# Substitutions in a nanobody designed against a GntR-type protein

The target was the HTH gntR-type domain-containing protein of Enterocloster clostridioformis.

Target sequence: MKSIAKQRIDSIVYERLLENIKKGVWKSGDKLPSEPELSKQLSVSRASVRSALNKLKVIGLIEVRKGFLCVGRRGAF

Starting nanobody, numbered sequentially along the chain: QVQLQESGGGLVQPGGSLRLSCAASGSIFSNAVFGWYRQPPGKQREWVATIFSSGFPAYADSVKGRFAISRDNAKNTVYLQMNDLKPEDTAVYYCNAFHGDTDSWGQGTQVTVSS

Modelled complex:
């Protein structure tokens, strides 16, 4: 079972990334910062960033294009 | 060995304030994500607030607008300012440091809010 702190940190990271998409910081078709860049910017492990990005992929808000992540069609607001 | 020591708990009337401190010993402070958790009587430990190494804070809905988390890197200390305290805030408050996918926990400090 994951630690309660780890689970909470992952949830907070997910919400921050989601909010950037909702506010239009990243628009449909925009390239996202890489996992290492996000890890540095948020001062969290790459594992936490990867967990948050995977959740965003599952719901269709981001997708892989040409070897990088970008905001998908569903991310239009 | 890395240790966390909470202080500042006590008995306070509803509407009152307390400031909790969490002193960290060791070299992990600047890289760690710190949090406050609480265990109310007869309940599971629940999240209160988190502060990232960047200084970004996050709060549980039940404490937003009343509590403020902060960190002082020069003193290796994390604070929880608790305002407008309510009886449901009664709990043992624990400091957490998260670094390298590993938790460190303090021993806890009791906060009791009653008339």
């Amino acid at each position: 079972m994951k630690s309660i702190a780890k689970q909470r940190i992952d949830s907070i990271v997910y919400e921050r990334l989601l909010e950037n998409i909702k506010k239009g910081v990243w628009k449909s078709g925009d390239k996202l910062p890489s996992e290492p860049e996000l890890s540095k910017q948020l001062s969290v492990s790459r594992a936490s960033v990867r967990s948050a990005l995977n959740k965003l992929k599952v719901i269709g808000l981001i997708e892989v294009r040409k070897g990088f992540l970008c905001v998908g069609r569903r991310g239009a607001f | 060995q890395v240790q966390l020591q909470e202080s500042g708990g006590g008995l306070v009337q509803p509407g009152g304030s307390l400031r909790l401190s969490c002193a960290a010993s060791g070299s992990i402070f600047s890289n760690a994500v710190f949090g406050w958790y609480r265990q109310p009587p007869g309940k599971q430990r629940e999240w209160v607030a988190t502060i990232f190494s960047s200084g970004f804070p996050a709060y549980a809905d039940s404490v937003k607008g009343r509590f403020a988390i902060s960190r002082d890197n020069a003193k290796n200390t994390v604070y929880l300012q608790m305002n407008d305290l309510k009886p449901e805030d009664t709990a043992v408050y624990y400091c957490n440091a998260f670094h390298g996918d590993t938790d460190s926990w303090g021993q806890g400090t009791q906060v009791t809010v009653s008339s």

All structures and binding effects were predicted from modelled interfaces, and none was measured.

## 1. Candidate T50M+F52L+F56S

The starting design was the first template, meaning the best design so far. In its CDR2, T50 lay against target I12, F52 against I12 and V44, and F56 against R16. According to the prediction, T50M+F52L+F56S made the binder worse at holding the target.

M50 reached target A5, R8, I9 and I12, and S56 hydrogen-bonded to R16, as did the backbone of binder P57. However, L52 kept only V44, and binder S53 lost its hydrogen bond to target S43. The new contacts may not have made up for removing two aromatic rings.

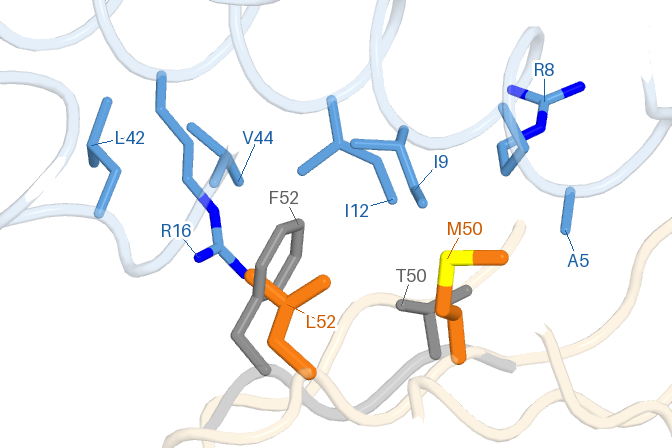
F52L and T50M near target A5, R8, I9, I12 and V44, with old side chains in gray, new ones in orange and target residues in blue. In every panel, a dashed line is a polar contact in that particular model; the text goes by what most predictions agree on, which may be fewer bonds.

## 2. Candidate S53L+F98I+D103Y

Binder S53 and D103 hydrogen-bonded to target S43 and S3, respectively, while F98 in CDR3 rested on K6 and I9. Compared with the template, S53L+F98I+D103Y was predicted to bind far more weakly.

The candidate could not be placed reliably on the target, so its contacts were unknown. Replacing two small polar groups and an aromatic ring at once may have removed too much support.

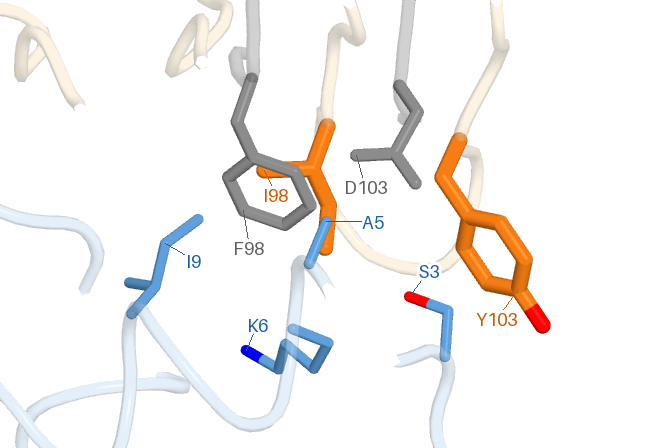
F98I and D103Y with target S3, A5, K6 and I9.

## 3. Candidate D103E

D103E lengthened by one methylene the CDR3 side chain that hydrogen-bonded to target S3. The modelled binder was likely tighter than the template, which it replaced.

E103 preserved the bond to S3, and binder F98 and W105 both gained contact with target A5. The extra reach may have let neighbouring residues settle against the target helix without giving up the polar contact.

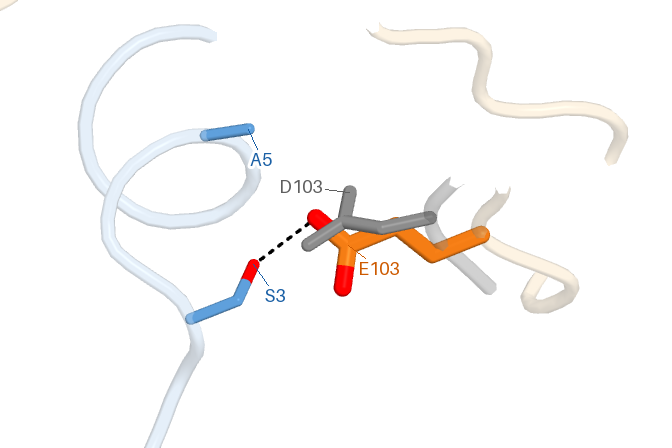
D103E with target S3 and A5.

## 4. Candidate F98L

Binder F98 now covered target A5, K6 and I9. The net result of F98L was much poorer predicted binding.

L98 retained K6 and I9, but both it and binder W105 lost A5. The smaller side chain may have covered this template's nonpolar contact surface less fully.

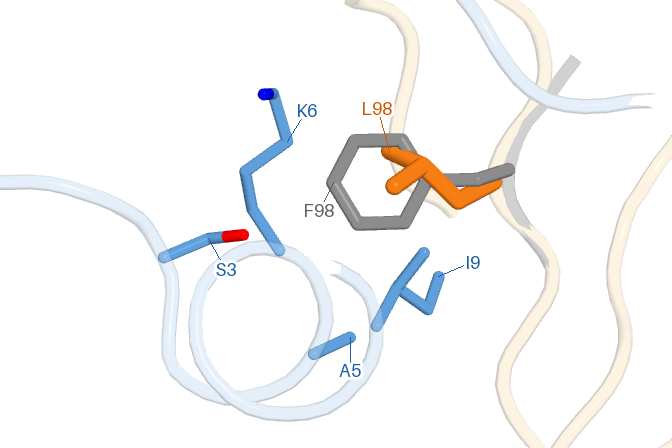
F98L with target A5, K6 and I9.

## 5. Candidate F52W+F56D+A58Q

In the template, F52 filled a hydrophobic patch formed by target I9, I12, V13 and V44, while F56 met R16 and A58 met I12. Placing F52W+F56D+A58Q in the binding region strongly disfavored binding in the model.

The binder shifted position. W52 contacted target I12, V13, R16 and L42, Q58 moved to R16, and salt bridges joined binder D56 to R16 and E103 to R8. Binder V33, Y37 and W47 lost target I9, A5 and R8, respectively. The added bulk may have displaced packing that the new charge pairs could not replace.

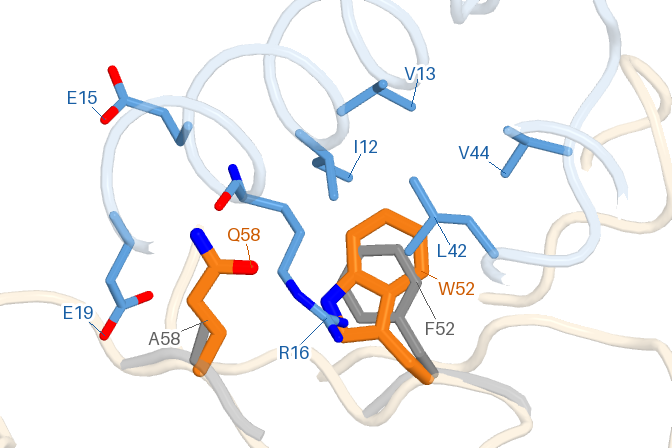
F52W and A58Q near target I12, V13, R16, L42 and V44, with the old binder laid onto the new pose.

## 6. Candidate T50A+S54A+F56W

Binder T50 contacted target I12, S54 only grazed S43, and F56 lay along R16. Grafting T50A+S54A+F56W onto the template loosened its predicted grip.

W56 spread over target I12, R16 and L42, but A50 was almost clear of I12, and A54 merely brushed Q41 and S43. Binder F98 and W105 also lost target A5. A larger ring apparently did not offset thinner packing elsewhere, although the substitutions were not tested separately.

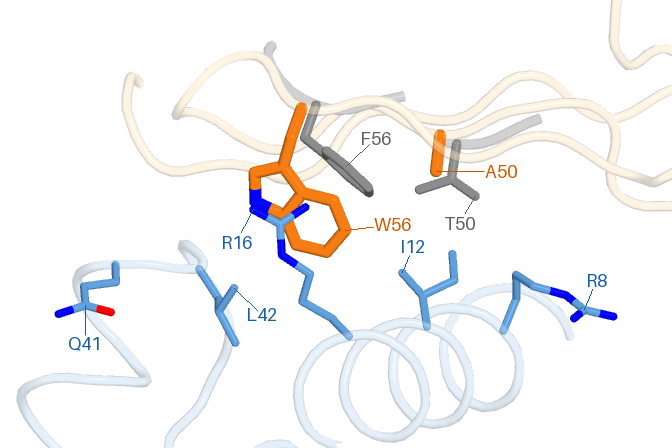
F56W and T50A with target I12, R16 and L42.

## 7. Candidate T50P+S53T+F56Y

The three binder residues replaced here had contacted target I12 (T50), S43 (S53) and R16 (F56). The prediction was that T50P+S53T+F56Y left the binder far less able to hold the target.

No dependable binding arrangement emerged. Proline restricts the backbone and lacks an amide hydrogen, so P50 may have disturbed the strand leading into the CDR2 loop, but it was not isolated as the cause.

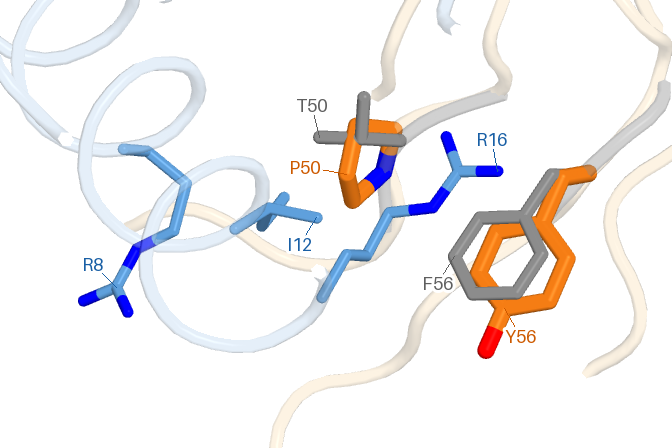
F56Y and T50P near target R8, I12 and R16, with the candidate laid onto the earlier design's pose.

## 8. Candidate T50V+N96F+F98L

Binder T50 sat against target I12, N96 was at the fringe of A5, and F98 spanned A5, K6 and I9. Relative to the template, computed binding was weaker with T50V+N96F+F98L.

V50 kept I12, F96 took up the A5 contact that L98 lacked, and binder Y37 hydrogen-bonded to the backbone of target I4. The penalty was smaller than for F98L alone, suggesting partial compensation by one or both accompanying substitutions.

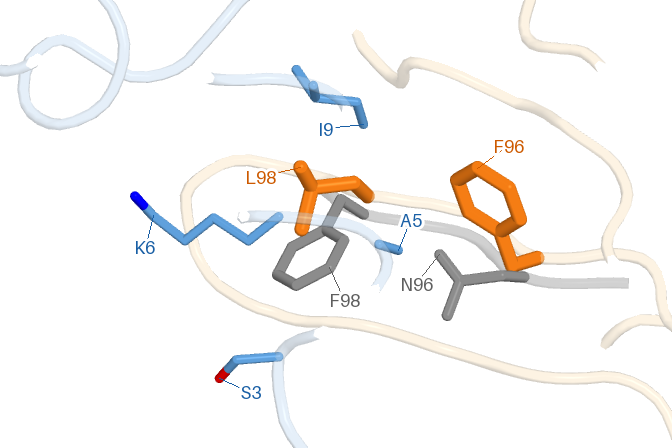
F98L and N96F with target A5, K6 and I9.

## 9. Candidate S54D

S54D introduced a negative charge at a CDR2 position that had made only marginal contact with target S43. This candidate was expected to bind more tightly and became the template, carrying D103E with it.

D54 formed a salt bridge with target R16, although binder W105 lost target A5. The gain probably came from pairing the arginine's positive charge from an underused position while binder F56 stayed in place against it.

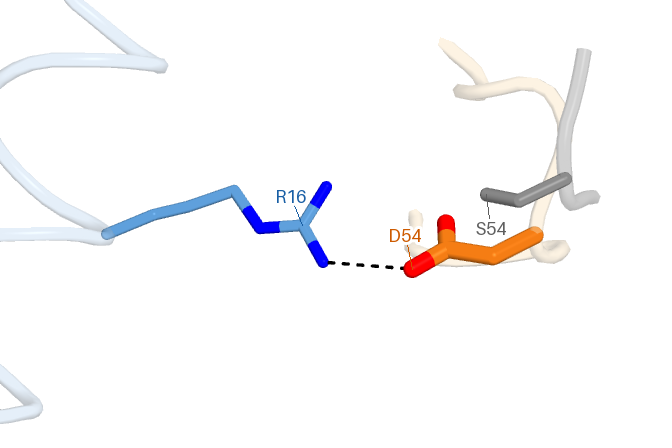
S54D with target R16.

## 10. Candidate F98L

F98L was tested again, now alongside D54, with binder F98 still contacting target A5, K6 and I9. On balance, predicted binding was essentially unaffected, and the template was retained.

L98 again held K6 and I9 and lost A5, so its own contacts did not explain the difference from candidate 4. The value of the ring may depend on the rest of the binder.

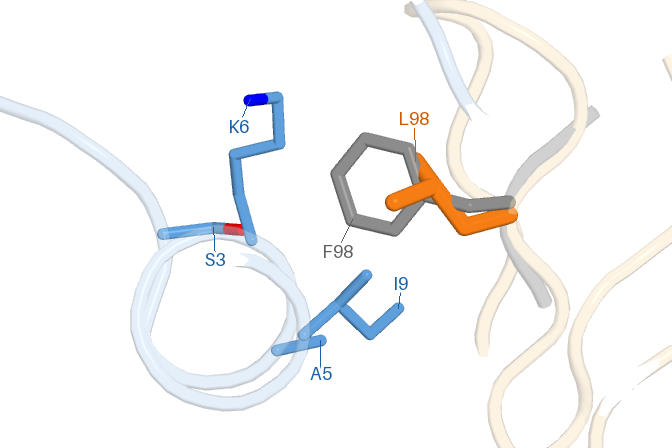
F98L in the D54 template, with target A5, K6 and I9.

## 11. Candidate D54S+T102E+E103D

Binder D54 was paired with target R16 and E103 with S3, whereas T102 had no stable partner. Within the binding region, D54S+T102E+E103D was predicted to be strongly unfavorable.

S54 only skimmed target L42 and S43, D103 kept the bond to S3, and E102 made no lasting contact. Binder F98 lost target A5. Undoing both earlier gains, including the salt bridge, probably accounted for the decline.

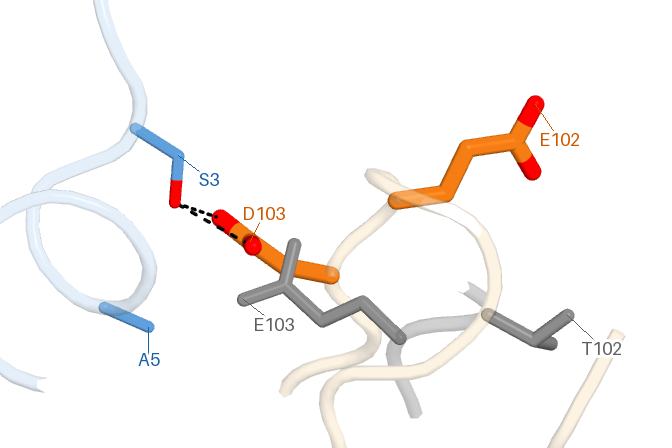
E103D and T102E with target S3 and A5.

## 12. Candidate F52L+D54P+G100S

Binder F52 contacted target I9, I12, V13 and V44, D54 bridged to R16, and G100 lightly touched S45. Introducing F52L+D54P+G100S greatly loosened the template's modelled grip.

L52 reached only I12 and V44, neither P54 nor S100 engaged the target consistently, and binder S53 lost its bond to target S43. Reduced hydrophobic coverage and the missing salt bridge both plausibly contributed.

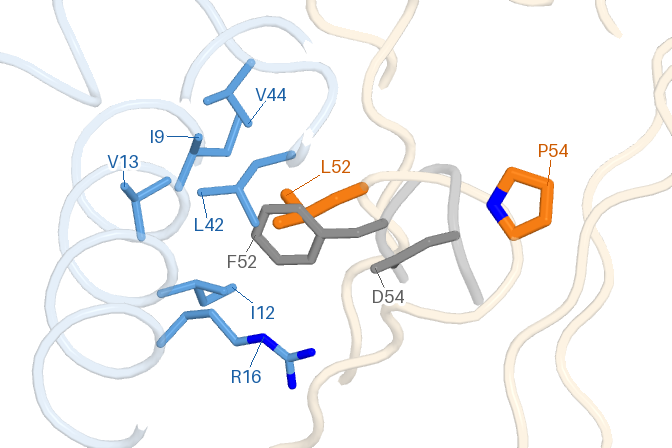
F52L and D54P with target I9, I12, V13, R16 and V44.

## 13. Candidate N31R+S53K+F56R

Binder N31 in CDR1 grazed target S43, S53 hydrogen-bonded to it, and F56 rested on R16. By the prediction, N31R+S53K+F56R reduced the binder's ability to hold the target.

R31 found no regular partner, K53 lay against S43 without the hydrogen bond, and R56 placed a positive charge beside target R16. Binder D54 lost its salt bridge, and F52 exchanged target V13 for R16. Charge repulsion was a likely contributor, despite a new hydrogen bond from the binder's P57 backbone to R16.

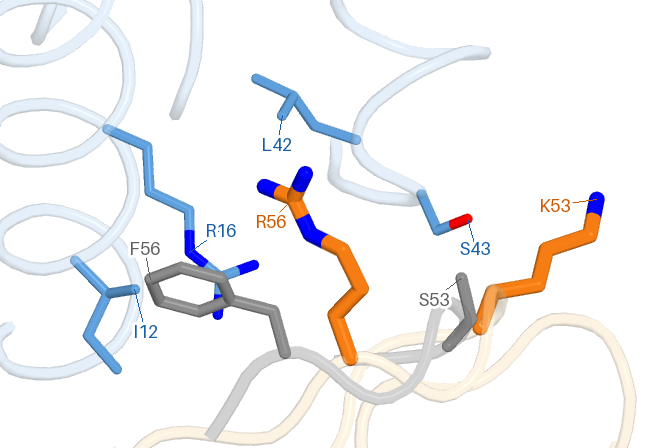
F56R and S53K with target R16 and S43.

## 14. Candidate F56L

F56L replaced the binder ring lying against target R16 with a branched aliphatic group. Predicted binding was weaker than the template's.

L56 still contacted R16, but binder D54 lost its salt bridge and F52 again traded target V13 for R16. An aromatic face can stack against arginine's flat, charged end and may have held it in position better than leucine did.

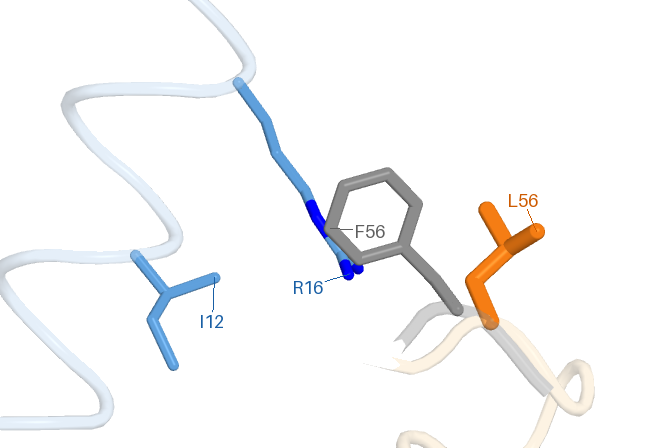
F56L with target I12 and R16.

## 15. Candidate S53A+F56Y+T102E

Binder S53 hydrogen-bonded to target S43, F56 contacted R16, and T102 had no persistent contact. With S53A+F56Y+T102E, the model indicated a tighter binder, and all three substitutions entered the template.

A53 only brushed S43, Y56 stayed against R16, and E102 remained without a steady partner, so the contacts did not explain the gain. Tyrosine may suit the arginine better, or the added negative charge may complement this basic target, but no substitution could be credited alone. The hydrogen bond to S43 appeared dispensable here.

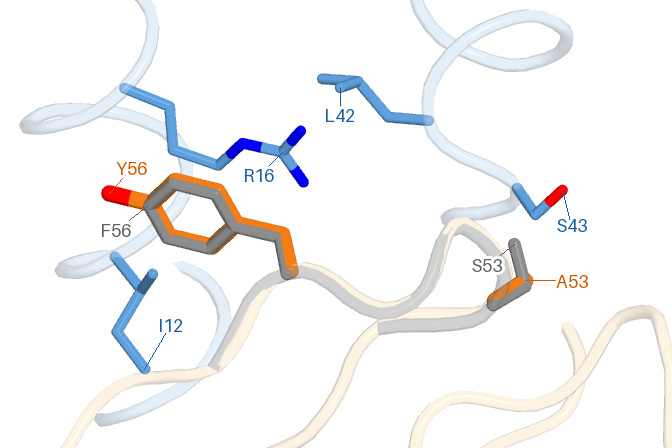
F56Y and S53A with target R16 and S43.

## 16. Candidate Y56L

Y56L removed the binder's phenolic ring from beside target R16. The overall effect was much poorer predicted binding.

L56 kept contact with R16, and binder W105 even regained target A5, so the contacts alone did not account for the loss. Together with F56L, the result suggested that R16 favored an aromatic neighbour over an aliphatic one.

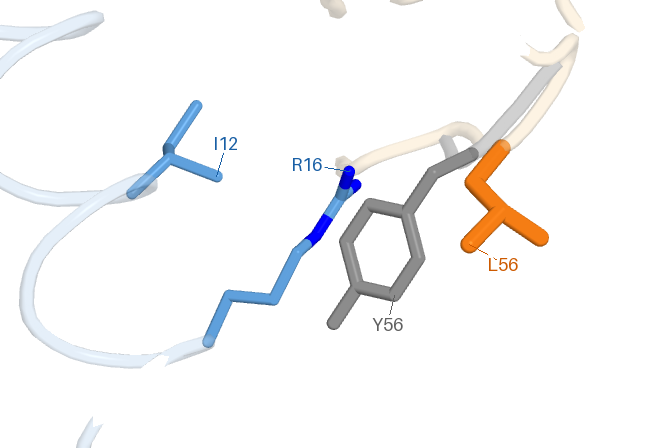
Y56L with target I12 and R16.

## Final design and the target's preferences

Candidate 15 was the best design overall, carrying S53A+S54D+F56Y+T102E+D103E. It had a confidently modelled interface and was predicted to bind far better than the starting nanobody.

Final sequence: QVQLQESGGGLVQPGGSLRLSCAASGSIFSNAVFGWYRQPPGKQREWVATIFADGYPAYADSVKGRFAISRDNAKNTVYLQMNDLKPEDTAVYYCNAFHGDEESWGQGTQVTVSS

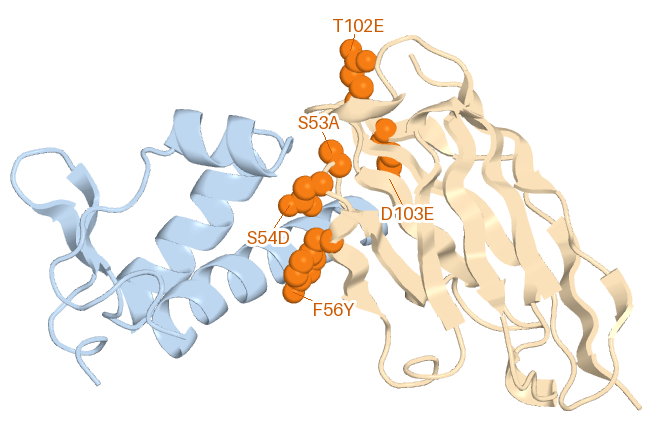
The whole final complex, with the target in pale blue, the binder in pale orange and side chains that differ from the start as orange spheres.

The predictions favored broad nonpolar coverage of the target's helical face. Binder F52 covered I9, I12, V13 and V44, supported by V33 on I9, T50 and A58 on I12, and W47 on R8 and I12. Framework residues Y37 and W105 covered target I4. Binder F98 met A5, K6 and I9, and leucine there was at best neutral. Every candidate that changed position 50 or 52 fared worse, though each also carried other substitutions.

Around this core, the predictions favored two partners for target R16: aspartate at binder position 54 and phenylalanine or tyrosine at 56. Glutamate was preferred to aspartate at 103, opposite target S3. Binder D101, which was never varied, formed a salt bridge with target K6 and a hydrogen bond with S45 in the final model.

The predictions argued against leucine at 56 and, less directly, against positive charge near R16, proline in CDR2, and new polar contacts gained at the expense of hydrophobic packing.